# Shaping a nanobody against a DUF2314 protein

The target is a DUF2314 domain-containing protein from Rhodobacterales, and the starting binder is a nanobody (VHH) that has no well-defined position on it. A model that predicts structures supplies every structure and binding outcome described here, and none is measured.

Target sequence: MLCKTPLRIAAALALCLSSGPLAAQDPVVNFSPEDAEMSAAIEEARSHLDFVLARLTTDDGGLHPALNLKARLPVDHFDVDDEVIWVEHVALSEDGRFTGKLANDPAYLPGLSLGDTVSFERDQIADWSVLSTDGRMYGHYTTRVMLPHLSRSEAEQVGDLLSPDPIPEAWR

Starting nanobody: EVKLVESGGGLVQPGGSLRLSCAASGSISSFDWMGWYRQTPGKQRDLVADISTDDLKFYGDSVKGRFTISRDNTKNTVYLQMNSLKPEDTAVYYCYGLSYSRKFYWGQGTQVTVSS

Predicted starting complex, target first:
């Protein structure tokens, strides 16, 4: 009977910064792939994804800038298999892949930095965020699970940016 | 600071048309996106239509095929052509700009009333 060492997924909080990305201090929290609460949050986020993508599609098939996606990117690291990181300015390519710019400095992706372009598949999407008119963010299912793992000041700062309900009232 | 001024609202019969204008006091290239939200009493503002500096356009589901957004950079103005108007389109229409720093800037709003 072989026991496989649990793999950890690095998860990074994306800050929706208005003046350009200064993500060097973004907290990174490592979760086991078997973490039940994080897995449930990812499944819940993904359960809305078809609706969110359809709602925010532009006339040329691109995506509205109020939408950010959190992508699981593979990592070549001894202790971490994937980094789950926010991507902004997301577009859908004709080949069905998503592209966008990293909204955080990655912790485990050497050669990539804040603002660099990445490409990913739909099944790599772990979460989504939609900026509301009052400056709060809908979605952020994984972020809500991360809050207890942050310092009190970080959790308050991030929590103040989240809409109390992850789904806009108008979408019901 | 850039100011946004709407014009073109008013009273129109069902099936009629209106053209809204939003003039910016500075360059509209200061905004990543510009467009309109609308609000009926007791409800959140709904995104109606907007346009990027690259001419990407977005339309809310209830207005697709009836409304057309456009921009004129030489006049620092964004236009919303509203055709086939319905009573459900009655609202205050707010011009907005979304800056590259992800801040919203709002006009004062213009009333559109669709009634027989």
């Amino acid at each position: 009977m072989l026991c496989k060492t649990p793999l950890r997924i690095a998860a990074a909080l994306a800050l929706c910064l208005s003046s350009g990305p200064l993500a060097a201090q973004d907290p990174v929290v490592n979760f086991s792939p078997e973490d039940a609460e994080m897995s449930a949050a990812i499944e819940e986020a993904r359960s809305h994804l078809d609706f969110v993508l359809a709602r925010l599609t532009t006339d040329d098939g691109g995506l509205h800038p109020a939408l950010n996606l959190k992508a699981r990117l593979p990592v070549d690291h001894f202790d971490v298999d994937d980094e789950v990181i926010w991507v902004e300015h997301v577009a859908l390519s004709e080949d069905g892949r998503f592209t966008g710019k990293l909204a955080n400095d990655p912790a485990y992706l050497p050669g990539l930095s804040l603002g660099d372009t990445v490409s990913f598949e739909r099944d790599q999407i772990a979460d989504w965020s939609v900026l509301s008119t009052d400056g709060r963010m809908y979605g952020h299912y994984t972020t809500r699970v991360m809050l207890p793992h942050l310092s009190r000041s970080e959790a308050e700062q991030v929590g103040d940016l989240l809409s109390p309900d992850p789904i806009p009232e108008a979408w019901r | 600071e850039v100011k946004l001024v709407e014009s073109g609202g008013g009273l129109v019969q069902p099936g009629g048309s209106l053209r809204l204008s939003c003039a910016a006091s500075g360059s509209i290239s200061s905004f990543d996106w510009m467009g309109w939200y609308r609000q009926t009493p007791g409800k959140q503002r709904d995104l109606v239509a907007d346009i990027s500096t690259d001419d990407l356009k977005f339309y809310g589901d209830s207005v697709k095929g009836r409304f057309t957004i456009s921009r004129d950079n030489t006049k620092n103005t964004v236009y919303l052509q509203m055709n086939s108007l319905k009573p459900e389109d009655t609202a205050v229409y707010y011009c907005y700009g979304l800056s590259y720093s992800r801040k919203f800037y709002w006009g004062q709003g213009t009333q559109v009333t669709v009634s027989s």

Residues are numbered sequentially along each chain, without an antibody numbering scheme. Each step makes one or more replacements in the best design so far, called the reference, and is compared with it.

## Step 1: D50W/R102H

What happens with D50W/R102H, which puts tryptophan in the binder's CDR2 loop and histidine in CDR3?

Predicted affinity is lower. A small acid becomes a bulky aromatic, and a long, positive side chain becomes a shorter, mostly neutral one. Neither design can be placed reliably on the target, so contacts cannot explain the difference. The starting design remains the reference.

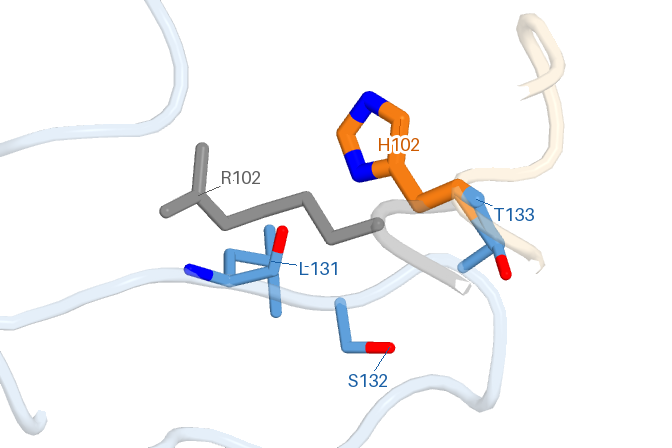
R102H is shown near target L131, S132 and T133 with the old binder laid onto the new pose, the old side chain in gray, the new in orange and target residues in blue. The close-ups each come from a single predicted structure, whose polar contacts are dashed; a bond that most other predictions lack is treated as absent in the text.

## Step 2: L56S/F58L

How does the binder respond to two smaller CDR2 side chains, L56S/F58L?

Its predicted affinity is higher. A defined pose appears, in which binder S56 hydrogen-bonds to target D60 and binder L58 rests against target L56, T58 and H64. Serine offers the aspartate a hydroxyl that leucine lacks, while leucine at 58 may fit more easily than a rigid ring. Either replacement could be responsible, and both are carried forward.

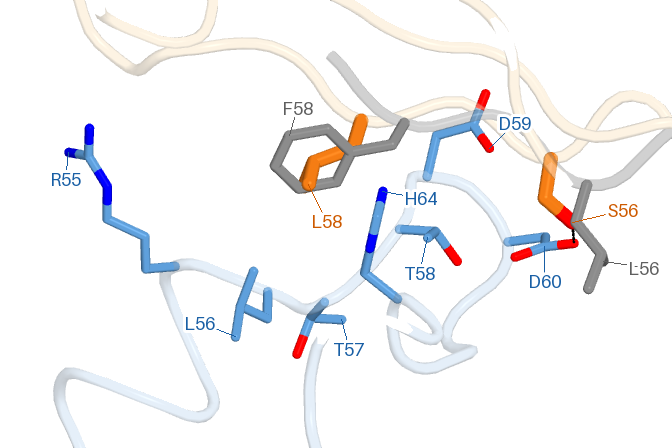
L56S/F58L is shown beside target R55 through D60 and H64.

## Step 3: D32L

Does it matter if D32L turns an acid in CDR1 into a hydrophobic residue?

Predicted affinity is about the same. Binder D32 only grazes target P65 and H89, and leucine makes no lasting contact. Elsewhere, binder Y37 and Q44 gain hydrogen bonds to target T133 and E169, while binder D46 and D61 lose salt bridges to target R55. These changes may offset each other, and the reference keeps D32.

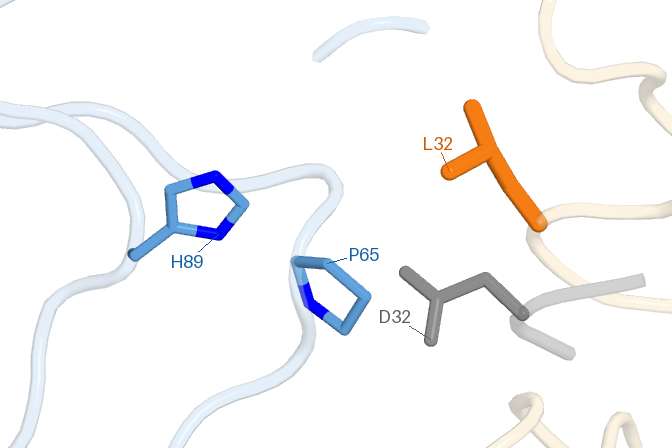
D32L is shown with target P65 and H89.

## Step 4: F104Y

What comes of F104Y, which adds a hydroxyl to a CDR3 ring?

The result is higher predicted affinity, and Y104 joins the reference. Both rings lie against target L131 and T133, and tyrosine may be better suited to this partly polar surface. The contacts do not explain the gain, however. No new hydrogen bond appears, binder D46 loses its salt bridge to target R55, and binder L58 loses touch with target T58.

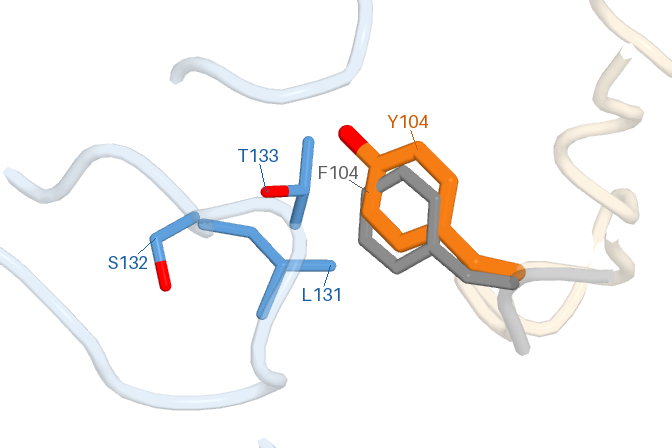
F104Y is shown beside target L131, S132 and T133.

## Step 5: L58A/Y100F

What if L58A/Y100F shortens the CDR2 leucine and removes a CDR3 hydroxyl?

Predicted affinity is far lower. In the reference, binder L58 leans on target H64 and binder Y100 just brushes target H89, whereas the variant has no reliable pose. Alanine may be too short to reach H64, though the lost hydroxyl could also matter. Neither replacement is kept.

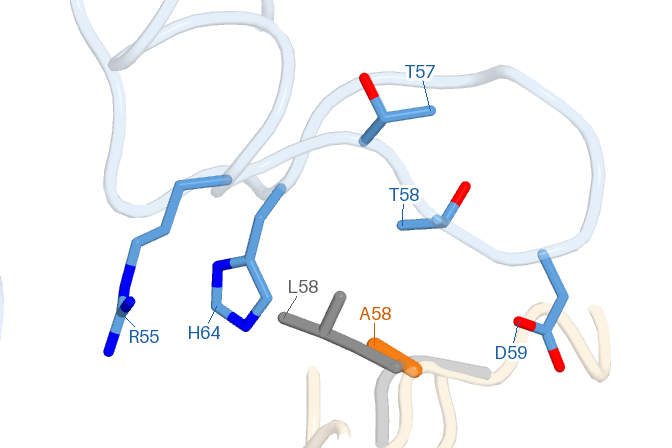
L58A is shown among target R55, T57, T58, D59 and H64.

## Step 6: S56I/K57A

How does the design fare when S56I/K57A makes neighboring CDR2 residues nonpolar?

It has much lower predicted affinity, so the reference stands. Before the change, binder S56 hydrogen-bonds to target D60, and binder K57 lies against target D59, with hydrogen bonding that includes a link between their backbones. Afterward the binder has no settled position. Isoleucine cannot replace the serine's hydrogen bond, and alanine removes a positive charge beside an acidic loop, so both plausibly contribute.

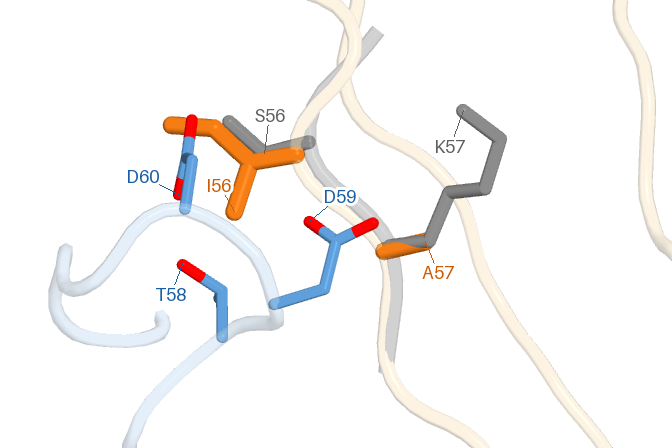
S56I/K57A is shown near target T58, D59 and D60, with the variant laid onto the reference pose.

## Step 7: S30D/L98A

What is the effect of S30D/L98A, which adds an acid to CDR1 and trims a CDR3 side chain?

Predicted affinity comes out higher, and both replacements are kept. Binder residue 30 makes no persistent contact in either form, and the faint contact of binder L98 with target H64 and P65 disappears with alanine.

The pose shifts, bringing binder W33 against target A66, binder D50 against target H64 and binder Y100 against target P65. In exchange, W33 leaves target T58, and binder R102 loses a hydrogen bond to the backbone of target A66. Removing the leucine's bulk may let its neighbors settle closer, but that effect cannot be separated from the new charge at 30.

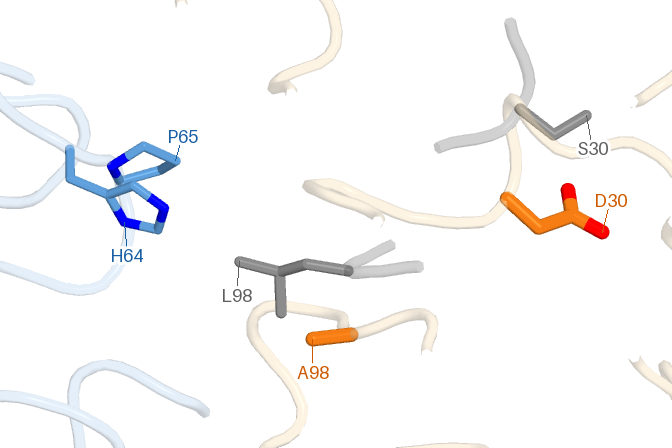
S30D/L98A is shown with target H64 and P65.

## Step 8: S101F/Y104S

What follows when S101F/Y104S adds a ring at one CDR3 position and removes one from another?

Predicted affinity is far lower. Binder residue 101 has no stable target contact before or after. Binder Y104 spans target L131, S132 and T133, whereas serine reaches only T133, hydrogen-bonding to its backbone. The pose moves, with binder Y96 meeting T133 and binder R102 leaving L131. The new hydrogen bond probably cannot make up for the ring's broad coverage, although F101 may share the blame. Both replacements are dropped.

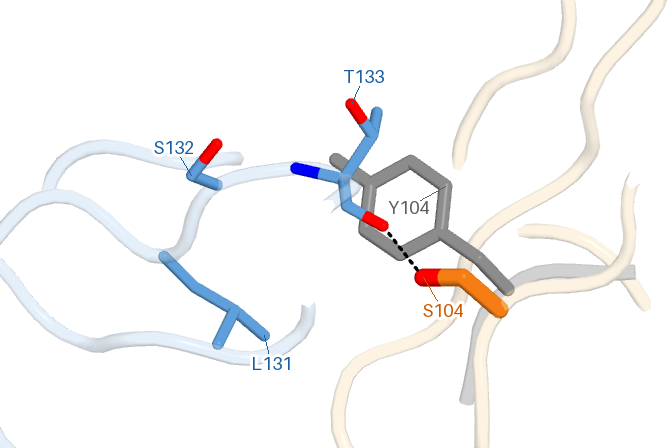
Y104S is shown next to target L131, S132 and T133.

## Step 9: D50Y/K57R

How do larger CDR2 side chains, D50Y/K57R, affect the design?

They give much lower predicted affinity and are not retained. Binder D50 touches and hydrogen-bonds to target H64 in the reference, and binder K57 holds target D59. The variant cannot be placed with confidence. Since arginine preserves the positive charge, crowding of H64 by tyrosine is a reasonable suspicion, but neither replacement is tested alone.

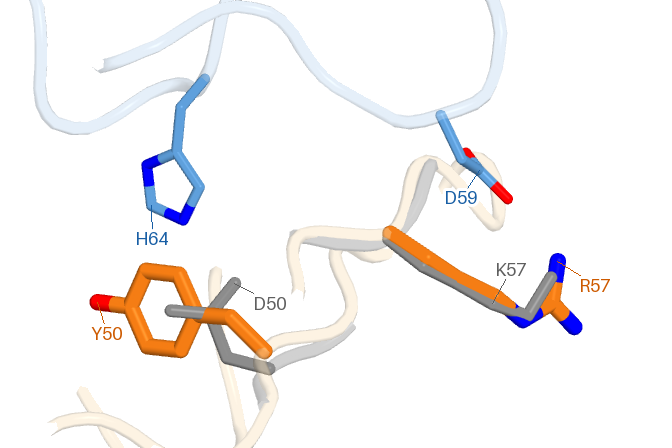
D50Y/K57R is shown near target D59 and H64, with the variant overlaid on the reference pose.

## Step 10: L58I/Y100F

Where does L58I/Y100F lead, with an isomer of leucine in CDR2 and a plain ring in CDR3?

It leads to far lower predicted affinity, leaving the reference unchanged. Binder Y100 contacts target P65 and H89 and hydrogen-bonds to H89, while phenylalanine keeps none of this. Binder I58 retains target L56 and H64 and adds T57 and T58. The pose shifts, though, and binder Q44 and S56 lose their hydrogen bonds to target E169 and D60. The extra packing apparently does not compensate for what is lost.

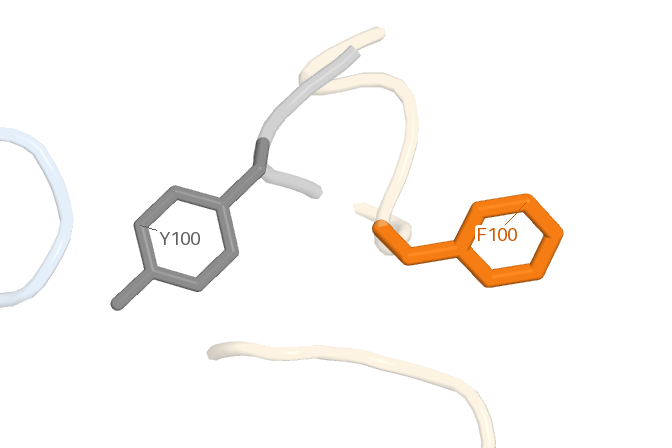
Y100F is shown with the old binder laid onto the new pose and no target residue close enough to draw.

## Step 11: R102K/Y104M

What does R102K/Y104M do by swapping one positive residue for another and a ring for a flexible chain?

Predicted affinity ends up far lower. In the reference, binder R102 lies against target L17, L131, M137 and L161, and binder Y104 covers target L131 through T133. The variant finds no dependable pose. The flat groups of arginine and tyrosine may supply packing that narrower side chains cannot match, though their separate roles are unresolved. The reference keeps R102 and Y104.

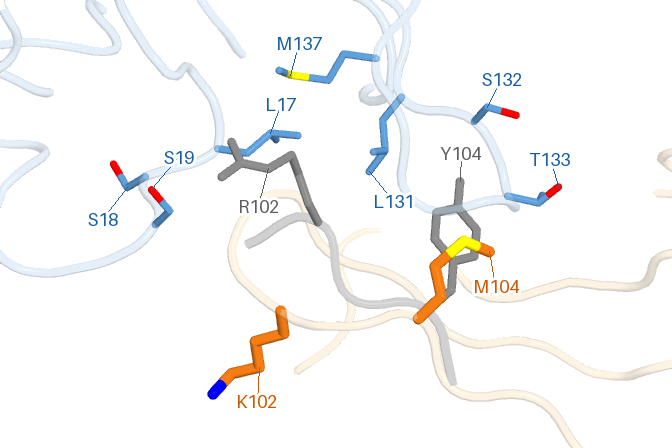
R102K/Y104M is shown near target L17, L131, S132, T133 and M137, with the variant laid onto the reference pose.

## Step 12: F31I/Y100R

What happens when F31I/Y100R replaces aromatic residues in CDR1 and CDR3?

Predicted affinity is higher, and this variant becomes the reference. Binder residue 31 has no regular target contact in either design. Binder R100 does what tyrosine does, lying against target P65 and H89 and hydrogen-bonding to H89, and binder Y104 gains a hydrogen bond to the backbone of target S132. Since phenylalanine loses these contacts at 100, reach and a polar tip may matter more there than a ring. The gain itself could come from either replacement.

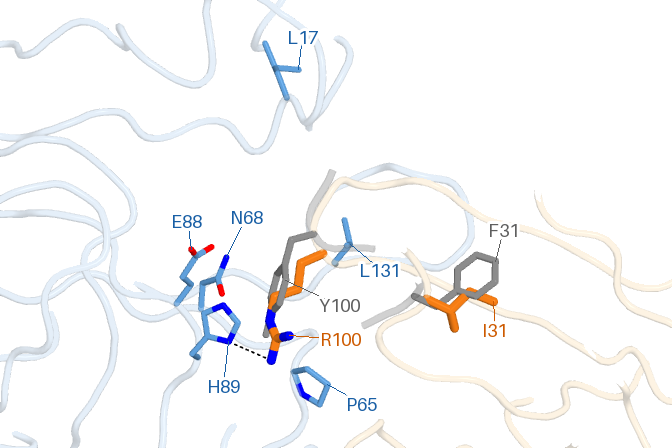
F31I/Y100R is shown with target L17, P65, N68, E88, H89 and L131.

## Step 13: S56V/L58I

How does CDR2 respond to S56V/L58I, whose new side chains both branch close to the backbone?

The variant's predicted affinity is much lower, and it is set aside. In the reference, binder S56 touches target T58 and hydrogen-bonds to D60, while binder L58 sits against target L56 and H64. No clear pose survives the change. Valine lacks the hydroxyl for D60, and branching at either position may hinder the fit against this target loop.

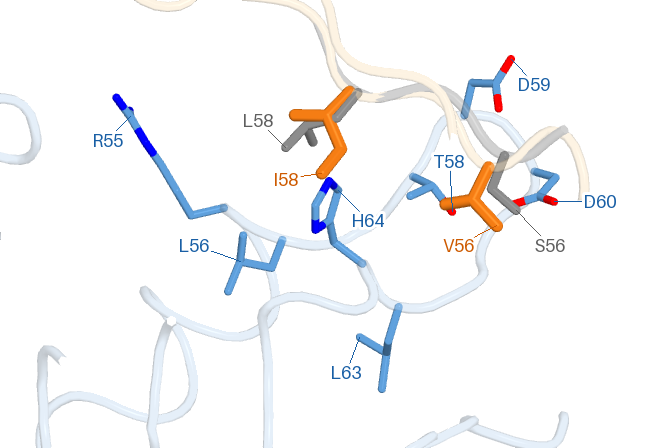
S56V/L58I is shown near target L56, T58, D60 and H64, with the variant superimposed on the reference pose.

## Step 14: S56Y/L58M

What about S56Y/L58M, which puts longer side chains at the same positions?

Predicted affinity is far lower, and neither replacement is adopted. Binder Y56 contacts target T58, D60 and G62 but lacks serine's hydrogen bond to D60. Binder M58 keeps target L56 and H64 and adds T58.

In the shifted pose, binder K57 loses packing and a backbone hydrogen bond with target D59 while gaining a backbone hydrogen bond to D60, and binder R100 leaves target P65. New contacts, including a salt bridge from binder K64 to target D59, appear insufficient to compensate. Tyrosine may be too large to hold its hydroxyl where serine does, although methionine could also drive the shift.

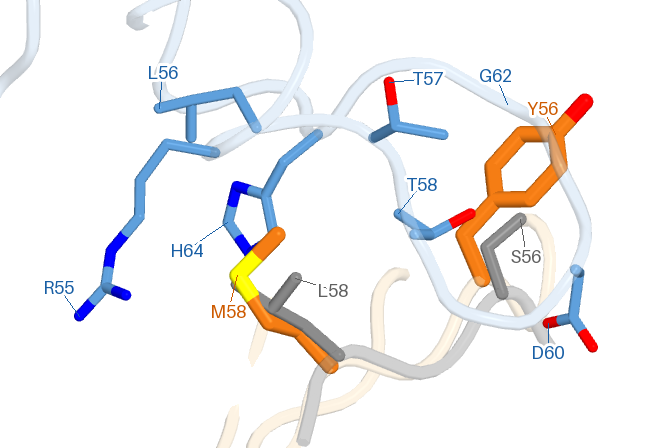
S56Y/L58M is shown among target L56, T58, D60, G62 and H64.

## Step 15: S29D

What difference does another CDR1 acid, S29D, make?

Predicted affinity is essentially unchanged. Neither side chain keeps contact with the target, which fits the neutral outcome, although binder R102 picks up a contact with target G135. The reference retains S29.

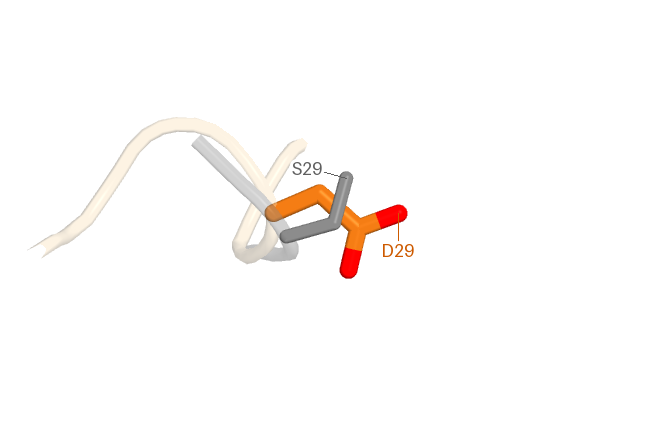
S29D is shown with no target residue near enough to draw.

## The resulting design

The best design is the one from step 12, carrying S30D/F31I/L56S/F58L/L98A/Y100R/F104Y. Its predicted affinity is far higher than that of the starting nanobody, though confidence in the modelled interface is only moderate.

Final sequence: EVKLVESGGGLVQPGGSLRLSCAASGSISDIDWMGWYRQTPGKQRDLVADISTDDSKLYGDSVKGRFTISRDNTKNTVYLQMNSLKPEDTAVYYCYGASRSRKYYWGQGTQVTVSS

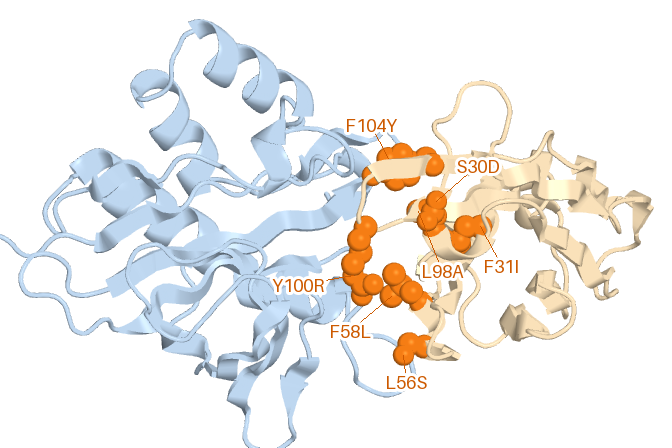
The whole final complex is shown with the target in pale blue, the binder in pale orange and the side chains that differ from the start as orange spheres.

## What does this target want from a binder?

Along target L56 to H64, the predictions favor a closely fitted CDR2. That means a small hydrogen-bonding serine at binder 56 for target D60, lysine at 57 alongside target D59, leucine at 58 against target L56 and H64, and aspartate at 50 for H64. Binder W33 adds an aromatic surface over target H64 to A66.

In CDR3, they favor a long side chain with a polar tip at 100, arginine or tyrosine, for target P65 and H89. They also favor arginine at 102 against target L131 and L161, and tyrosine at 104 across the target strand around S132. Binder Y37, Y96 and W106 gather on target T133 and binder Q44 hydrogen-bonds to target E169, but these positions, like W33, are never varied. A small residue is accommodated at binder 98, and positions 29 to 32 make little direct contact and tolerate the replacements tried.

The predictions disfavor designs with nonpolar or bulky residues at binder 56, large aromatics at 50, the alternatives tried at 57, 58 and 102, phenylalanine at 100, or no ring at 104. Each of these cautions comes from paired replacements, so it applies most firmly to the combinations tested.